The starting design was an antibody Fv, with a heavy chain (HC) and a light chain (LC), set against the strands and loops of a fucolectin tachylectin-4 pentraxin-1 domain-containing protein from Mytilus. All structures and binding outcomes described here were computed, not measured.

Target sequence: MDFVNSTKQTQILQDVLVKNCQGRKSEKCVEDVAHKKPTGQSSTYSPTAQYNSSHGVDRLIPSGIVYMVVTNRERNPFWWVNLGREYLVERVEIWNRKDCSSCAERTRNMDVTVGPTLNEMKLCAHYKGPSQTGEHLVLGCTKRMRGRYVKLQIQRTDYLNFLEVKVFALKTCSN

Starting design: VH: QVQLVQSGAEVKKPGASVKVSCKAFGYTFTDHSIHWVRQAPGQGLEWVGWIKPDDGDTNYAQKFQGRVTMTRDTSISTAYMELSRLRSDDTAVYYCARGNSSIDAFDIWGQGTMVTVSS VL: DIQMTQSPSSVSASVGDRVTIACRASESVFNFLNWYQQRPGKAPQLLIYAANKLYSGVPSRFSGSGSGTDFTLTINSLQPEDFATYYCQQLFSKATTFGGGTKLEIK

Folding the sequences together gives this model.
């Protein structure tokens, strides 16, 4: 498999792990559970309609870079999603912005944490970076982690910016 | 009914340790965190830390790092808080509270355990 | 740590009055703001979670509002049993913190 872009390897792994739950009792599936879930972020770059936190889970990874997550430049900016209930989170995937290479490099020294409340977070993964334009990051938790929240936080004074986050977690298949 | 029941009052001398228990009833003990909150006489509420009963993970307020240990025994649905090297300013009522992750709040509180530290 | 500042520290009011208690966070806690009532000699009890959601069994005369850094608990038509101390709490950051409390005294 070709590793010119880490996206290809991660896409293949993603495809293998995602299962259709139809017709299978008590079987567990790994799916993105973040789509259109409630979000927040430490600050929002102007204009706020263009850069607010909800753009991180709208499943739009556009070639036109009109709408994305962007905070202000600040100490240790963060973004979070509330998954609506607890899941066993396996990995977090992040699509970086495509429009600005120096902006893409802002994604670095980033902690991905998972927990049942924002007060009770544990580290899932640390990403050293820097990331590149349009990069698709696949960040696996060292072990599957129970959580209702997933948070991204860079450990720098900078902007936090990206196009999309998907959170892959176990769901129980049932009738 | 959902409730948290704590061990009885304790009187200790400076330098000793105290271990307070908190037994859960009426819900799945491993589904929610247990937080410990103390209140000195006439004072406000001060968070001590939490424990996750499912895996035993803990997080302590910086003020108590190195002096507090939180544990649990899932077979009897009980959480414990042990505070060592007691000082007179540790005199307080110690509450356990359930951290309900569905609503992000402490929805059930124990009755409190008075710990008095005096020479 | 996120500092939670309550005002006033105490208030006296009559039965039937409308009372408002303020809570300010030193940085945004979004809507992760809870209100508790503590009657003398008793454990705290949850009143409001998520800034404005009424906990089960709490009378509708209690309400919460605000987001970010500025929050308010309102008691409409104060009752004798509302004599208590009220605490706000942020449950957003790694170290949850409480406000200093507001003692409500019924005239």
């Amino acid at each position: 498999m070709d590793f010119v872009n880490s996206t290809k390897q991660t896409q293949i792994l993603q495809d293998v792990l995602v299962k259709n739950c139809q017709g299978r009792k008590s079987e567990k599936c790994v799916e993105d559970v973040a789509h259109k879930k409630p979000t927040g972020q430490s600050s929002t770059y102007s204009p706020t309609a263009q850069y607010n936190s909800s753009h991180g889970v709208d499943r739009l990874i556009p070639s036109g870079i009109v709408y994305m997550v962007v905070t202000n430049r600040e100490r240790n900016p963060f973004w979070w999603v509330n998954l609506g209930r607890e899941y066993l989170v396996e990995r977090v995937e992040i699509w970086n912005r495509k429009d600005c290479s120096s902006c893409a490099e802002r994604t670095r020294n980033m902690d991905v944490t998972v927990g049942p409340t924002l007060n009770e977070m544990k580290l899932c993964a640390h990403y050293k970076g820097p990331s590149q334009t349009g990069e698709h990051l696949v960040l696996g938790c060292t072990k599957r982690m129970r959580g209702r929240y997933v948070k991204l936080q860079i450990q720098r004074t900078d902007y936090l910016n990206f196009l999309e986050v998907k959170v892959f977690a176990l769901k129980t298949c049932s009738n | 009914q959902v409730q948290l029941v704590q061990s009885g009052a304790e009187v200790k001398k400076p330098g000793a340790s105290v271990k307070v228990s908190c037994k859960a009833f009426g819900y799945t003990f491993t589904d929610h965190s247990i937080h410990w909150v103390r209140q000195a006489p006439g004072q406000g509420l001060e968070w001590v830390g939490w424990i996750k009963p499912d895996d035993g993970d803990t997080n302590y307020a910086q003020k108590f790092q190195g002096r507090v240990t939180m544990t649990r025994d899932t077979s009897i649905s009980t959480a414990y808080m042990e505070l060592s090297r007691l000082r007179s300013d540790d005199t307080a009522v110690y509450y356990c509270a359930r951290g309900n992750s569905s609503i992000d709040a402490f929805d059930i509180w124990g009755q409190g355990t008075m710990v008095t530290v005096s020479s | 740590d996120i500092q939670m500042t309550q005002s006033p520290s105490s208030v006296s009011a009559s039965v039937g009055d409308r009372v408002t208690i303020a809570c300010r966070a030193s940085e945004s806690v979004f809507n992760f703001l809870n209100w508790y009532q503590q009657r003398p000699g008793k454990a705290p009890q949850l009143l409001i979670y998520a800034a404005n959601k009424l906990y089960s069994g709490v009378p509708s005369r209690f309400s919460g509002s605000g987001s970010g850094t500025d929050f308010t608990l309102t008691i409409n038509s104060l009752q004798p049993e509302d004599f208590a101390t009220y605490y706000c709490q942020q449950l957003f950051s790694k170290a949850t913190t409480f406000g200093g409390g507001t003692k409500l005294e019924i005239k």

Numbering runs sequentially along each chain, not by an antibody scheme. Binder residues are marked HC or LC, and unmarked residues belong to the target.

The Fv straddled the target loop from P116 to E120. HC S33 and HC H35 hydrogen-bonded to E120, and HC W50 lay against it. Acidic side chains met the basic residues nearby: HC D54 paired with R146, HC D55 and HC D57 with K122, and HC D104 with R148. LC F30, LC F32 and LC F92 covered a largely hydrophobic patch that included F78, W80, L118 and Y149, while the CDR-L3 backbone hydrogen-bonded to N119. This design was the initial baseline, meaning the best so far, from which each variant was made and against which it was judged.

The first variant was HC S101T, in CDR-H3, where the serine rested on P116 and hydrogen-bonded through its backbone to R148. Predicted binding was about the same, and the baseline stayed. Threonine kept these contacts and also reached T117, so there seemed to be room for its extra methyl group but little to gain from it.

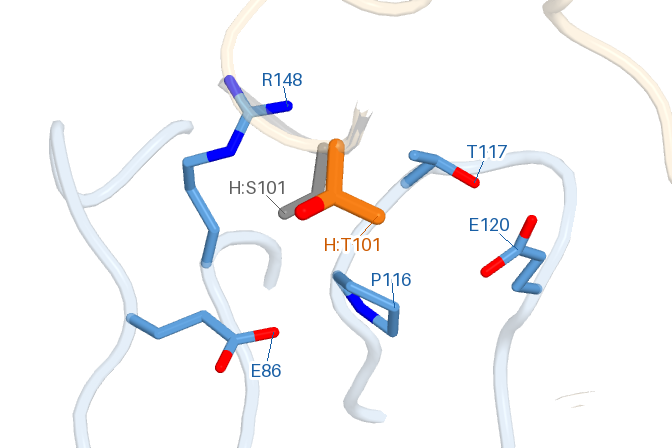
HC S101T is shown with the old side chain in gray, the new one in orange, and target residues including P116, T117 and R148 in blue. The close-ups each come from a single predicted structure, whose polar contacts are dashed; some don't hold up in repeat predictions, and the text doesn't count them.

HC T30W + LC A95N replaced a CDR-H1 threonine that grazed R146 and a CDR-L3 alanine that grazed N119. The variant ranked lower. The tryptophan found no steady partner, the asparagine still only brushed N119, and HC K52 lost its packing and hydrogen bond with E120. The added bulk may have shifted the interface, though either replacement could have been responsible.

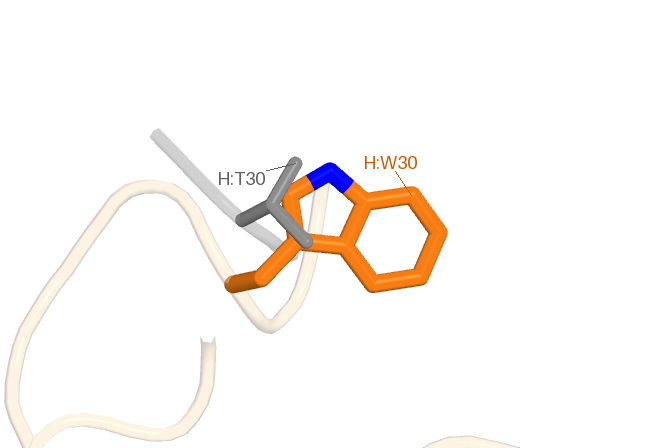
HC T30W is shown with no target residue near enough to be drawn.

HC K52Q + HC D54E altered CDR-H2. The lysine had lain against P116 and E120 and hydrogen-bonded to the E120 backbone, while the aspartate formed a salt bridge with R146. This pair came out ahead in the prediction and became the baseline. HC Q52 hydrogen-bonded to E120, and HC E54 kept the salt bridge while also packing against R146. Elsewhere, LC F30 lost contact with G40. Glutamine's amide is a good donor to a carboxylate, and glutamate's extra length may have improved the fit along the arginine, but their contributions could not be separated.

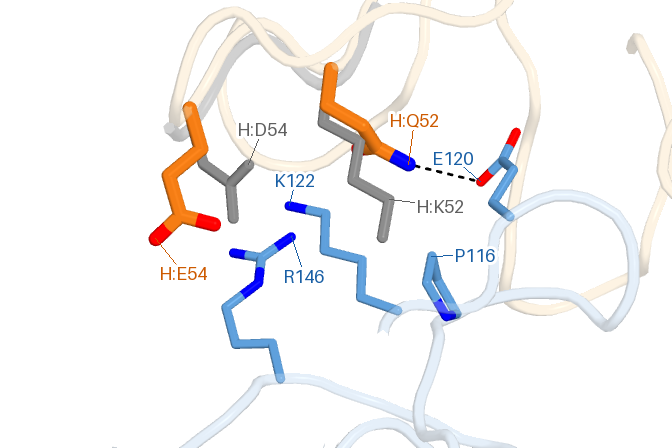
HC K52Q + HC D54E is shown with target residues P116, E120, K122 and R146.

HC S101T + LC F30N revisited the serine beside P116 and R148 and also replaced a CDR-L1 phenylalanine that leaned on W80. The modelled interaction became far weaker, and the Fv could not be placed reliably. Since HC S101T alone had been neutral in the starting design, suspicion fell on LC F30N: a small polar amide is a poor substitute for a ring packed against tryptophan.

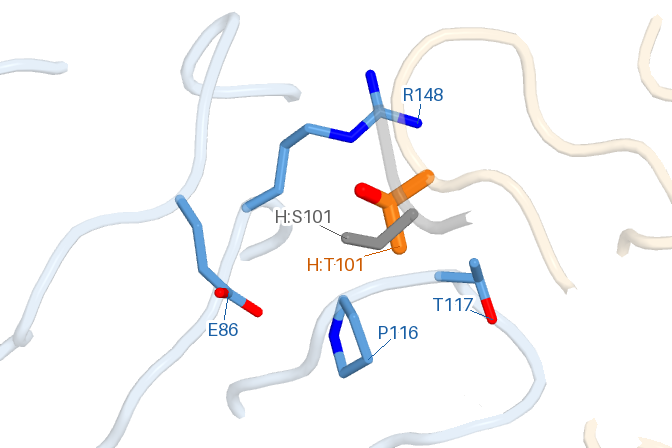
HC S101T is shown among target residues E86, P116, T117 and R148.

HC Q52R + HC E54Y exchanged the glutamine bonded to E120 and the glutamate paired with R146. The variant ranked about level with the baseline and was not carried forward. The arginine hydrogen-bonded to the E120 backbone but brought its positive charge close to K122. The tyrosine lay against R146 without a salt bridge. Gains and losses may have cancelled, or these positions may simply have tolerated more than one kind of chemistry.

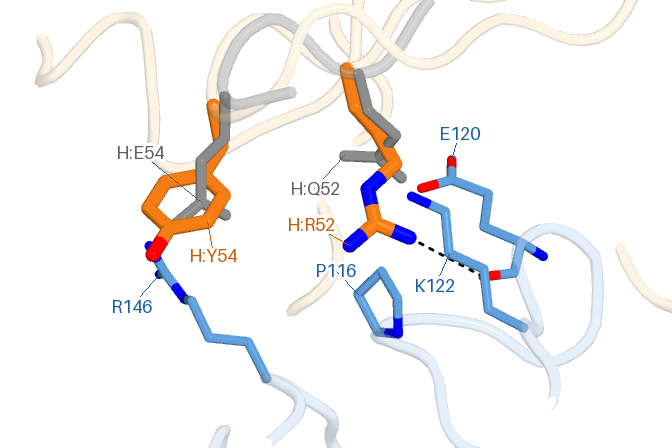
HC Q52R + HC E54Y is shown with target residues P116, E120, K122 and R146.

In HC D55E + LC S93K, the original aspartate formed a salt bridge with K122, and the CDR-L3 serine used its backbone to bond to N119. Predicted binding was weaker. The lysine preserved that backbone bond, whereas the longer glutamate paired with K143 instead of K122. The switch suggested that reach mattered as well as charge at HC position 55, although a cost from the new lysine could not be excluded.

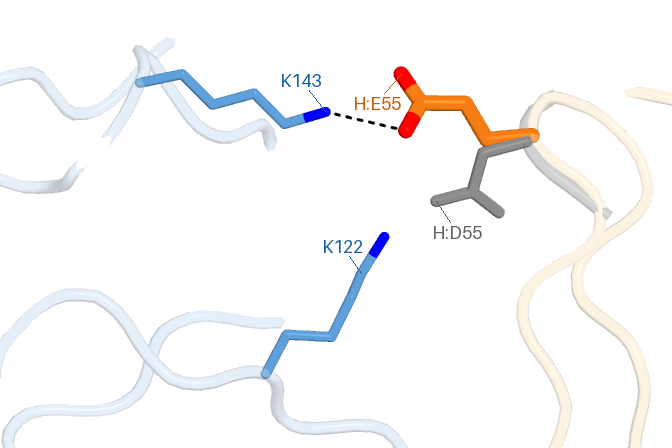
HC D55E is shown with the target's K122 and K143.

HC D55L + HC D57Y replaced both CDR-H2 aspartates that paired with K122, the second of which also packed against it. This variant was expected to be a much weaker binder. No dependable model of the complex emerged, so new contacts could not be read. A plausible cause was the loss of negative charge around K122, which neither leucine nor tyrosine could supply.

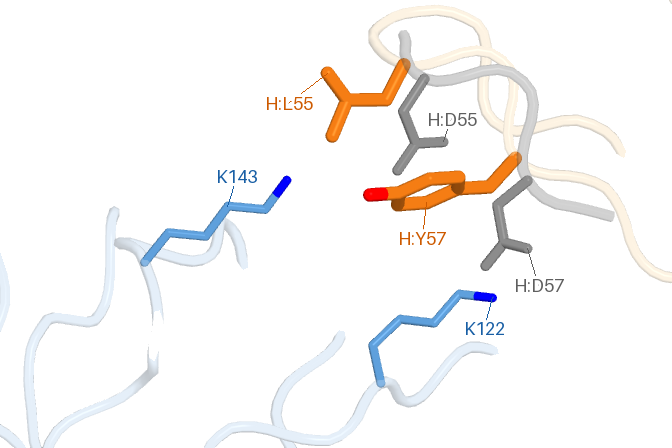
HC D55L + HC D57Y is shown beside the target's K122 and K143.

HC Q52H + LC T96N changed the glutamine that hydrogen-bonded to E120 and a CDR-L3 threonine at the fringe of N119. It ranked far lower, and its placement on the target was uncertain. A rigid imidazole may have missed a bond that the flexible lysine, glutamine and arginine could each make to some part of E120. Equally, the light-chain replacement may have disturbed the loop holding N119.

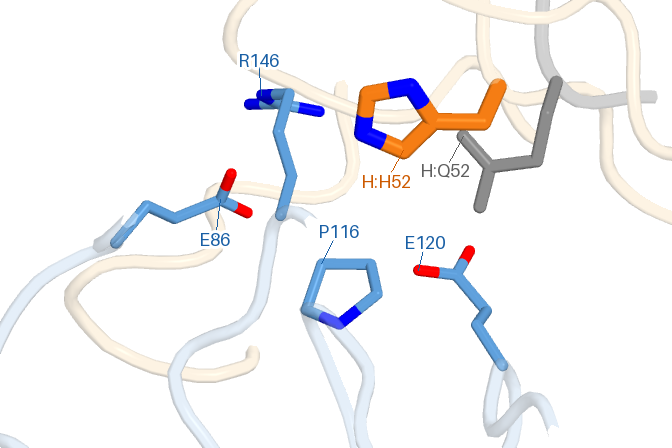
HC Q52H is shown with target residues E86, P116, E120 and R146.

Next came HC H35D + HC I103M. The CDR-H1 histidine had hydrogen-bonded to E120, and the CDR-H3 isoleucine had only skimmed R148. The pair came out far behind in the prediction, with no trustworthy binding geometry. Aspartate would have put a negative charge near E120 where a hydrogen-bond partner had been. That repulsion was the likelier explanation, but the methionine was never tested alone.

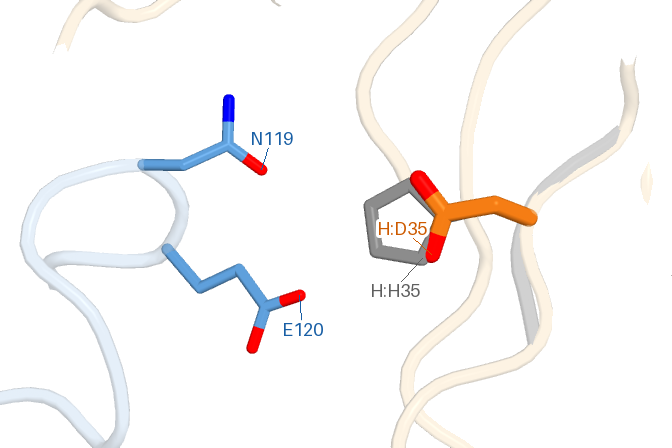
HC H35D, overlaid on the baseline's pose, is shown with the target's N119 and E120.

HC D31F + HC D55P removed a CDR-H1 aspartate in marginal contact with R146 and a CDR-H2 aspartate paired with K122. The modelled interaction got weaker. The phenylalanine made no lasting contact, the proline scarcely reached K122, and HC E54 lost its salt bridge to R146. Proline lacks a charge and restricts the backbone, so it may have both given up its own pairing and displaced its neighbour.

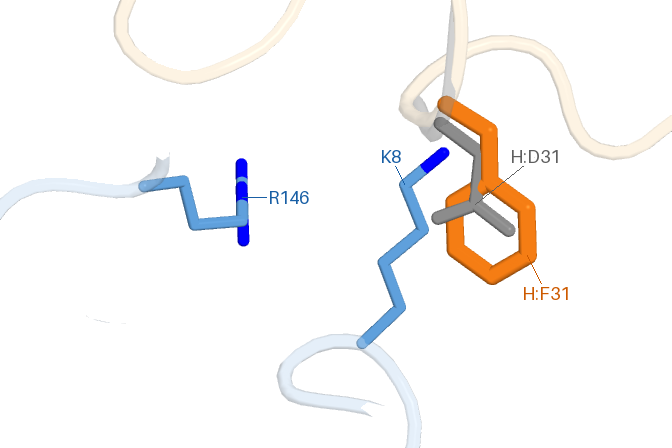
HC D31F is shown with the target's K8 and R146.

LC F30L was a single replacement of the phenylalanine resting on W80. Predicted binding was far weaker, and no convincing arrangement of the complex was found. Here the loss belonged to one position. Leucine is also hydrophobic, so the site apparently needed something more specific, probably the broad, flat surface of the ring.

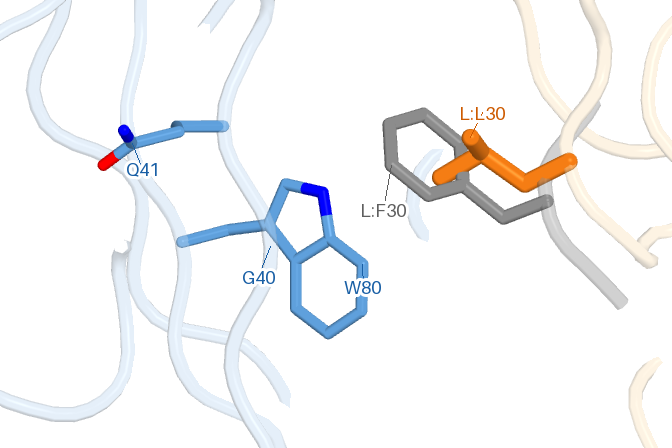
LC F30L is shown with target residues G40, Q41 and W80.

HC T30D + LC F30Y replaced the threonine at the edge of R146 and that same phenylalanine on W80. The variant ranked much lower and could not be positioned with confidence. Tyrosine retains the ring, but its hydroxyl may have been hard to accommodate. With no contacts to inspect and a new heavy-chain charge also present, the cause remained open.

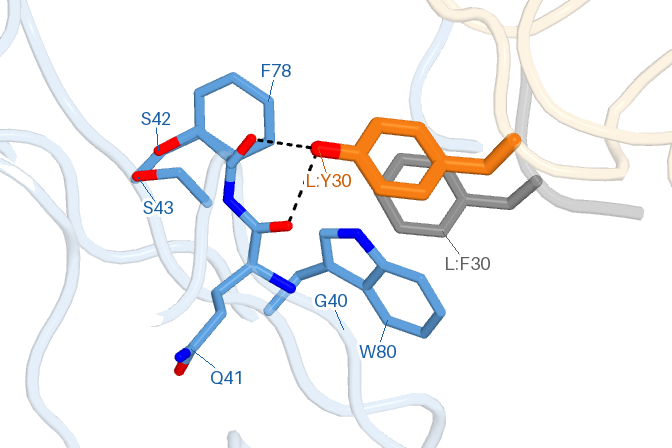
LC F30Y is shown with target residues including Q41, S42, F78 and W80.

HC G99T added a side chain in CDR-H3, where the glycine had no steady contact with the target. Predicted binding was stronger, and the variant became the baseline, retaining HC K52Q + HC D54E. The threonine hydrogen-bonded to E120. In addition, HC Q52 gained a hydrogen bond to K122, and the backbone of LC F92 bonded to that of N119. The hydroxyl probably filled an unused site beside E120, and replacing a flexible glycine may also have steadied the loop.

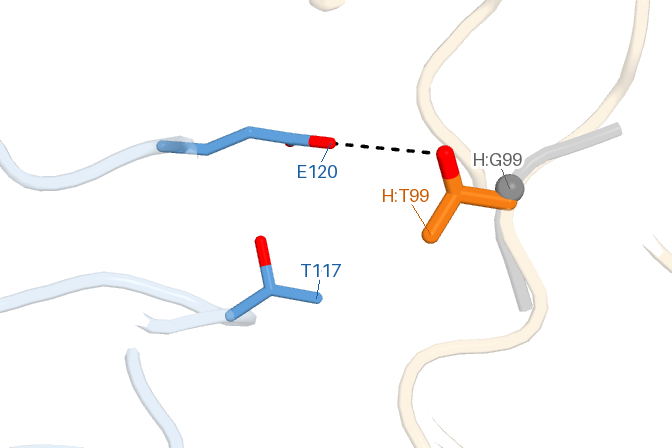
HC G99T is shown with the target's T117 and E120.

LC F32M replaced the CDR-L1 phenylalanine nestled against W80, L118 and Y149. The modelled interaction became much weaker, leaving no reliable structure to examine. A narrow, flexible methionine probably could not span those side chains as the ring had.

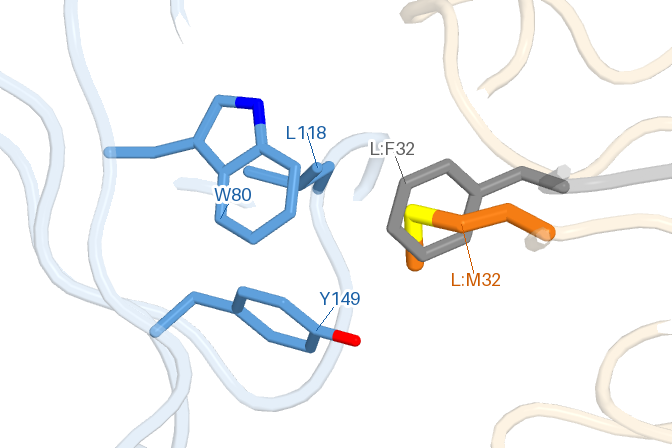
LC F32M is shown with target residues W80, L118 and Y149.

HC S101R + LC F92L changed both CDR3 loops. In this baseline the serine hydrogen-bonded to E86 besides contacting P116 and R148, while the phenylalanine lay against F78 and L118 and made a backbone bond with N119. The variant fell far behind in the prediction. Arginine kept the P116 and R148 contacts but not the bond to E86, and leucine retained only L118. Farther away, HC D57 lost its salt bridge to K122 and HC D104 its packing on Y149. Crowding in one loop, lost ring contact in the other, or both may have unsettled the interface.

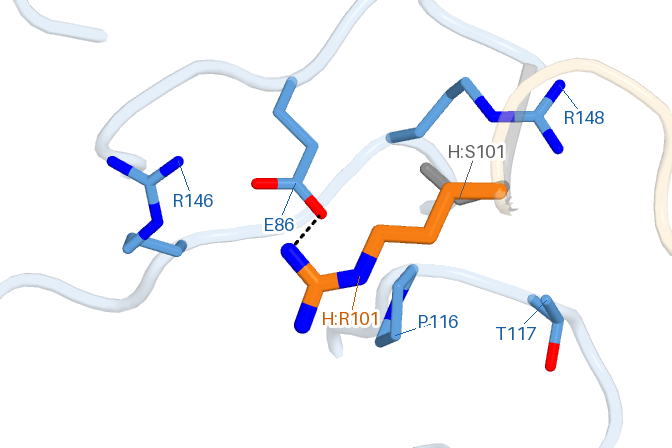
HC S101R is shown with target residues E86, P116, T117, R146 and R148.

The best design overall was HC K52Q + HC D54E + HC G99T. It ranked far higher than the starting design, and its interface was predicted with moderate confidence.

Final design: VH: QVQLVQSGAEVKKPGASVKVSCKAFGYTFTDHSIHWVRQAPGQGLEWVGWIQPEDGDTNYAQKFQGRVTMTRDTSISTAYMELSRLRSDDTAVYYCARTNSSIDAFDIWGQGTMVTVSS VL: DIQMTQSPSSVSASVGDRVTIACRASESVFNFLNWYQQRPGKAPQLLIYAANKLYSGVPSRFSGSGSGTDFTLTINSLQPEDFATYYCQQLFSKATTFGGGTKLEIK

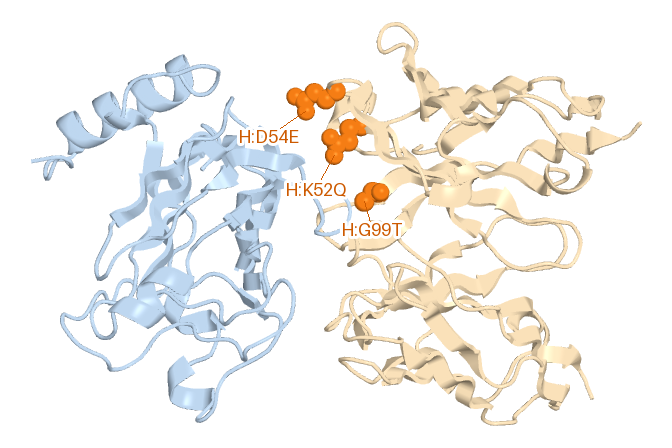
The final complex is shown with the target in pale blue, the binder in pale orange, and the side chains that differ from the start as orange spheres.

Against this target, the predictions favored surrounding E120 with hydrogen-bond partners: HC S33, HC H35, HC Q52 and HC T99, with HC W50 packed alongside. They favored aspartates at HC positions 55 and 57 for K122, and the best design kept HC D104 against R148 and Y149 and the CDR-L3 backbone against N119. The hydrophobic patch was best served by phenylalanines at LC positions 30, 32 and 92, with direct single-replacement evidence for the first two. HC position 101 accepted serine or threonine. HC position 54 seemed less demanding, since its pairing with R146 was not among the final design's main contacts.

The predictions argued most clearly against trading the light-chain rings for non-aromatic side chains. Less certainly, because the replacements came in pairs, they disfavored an acid beside E120, removing or lengthening the acids facing K122, tyrosine at LC position 30, and bulky aromatics at the CDR-H1 rim. What they rewarded was modest polar change near E120, with the aromatic contacts left in place.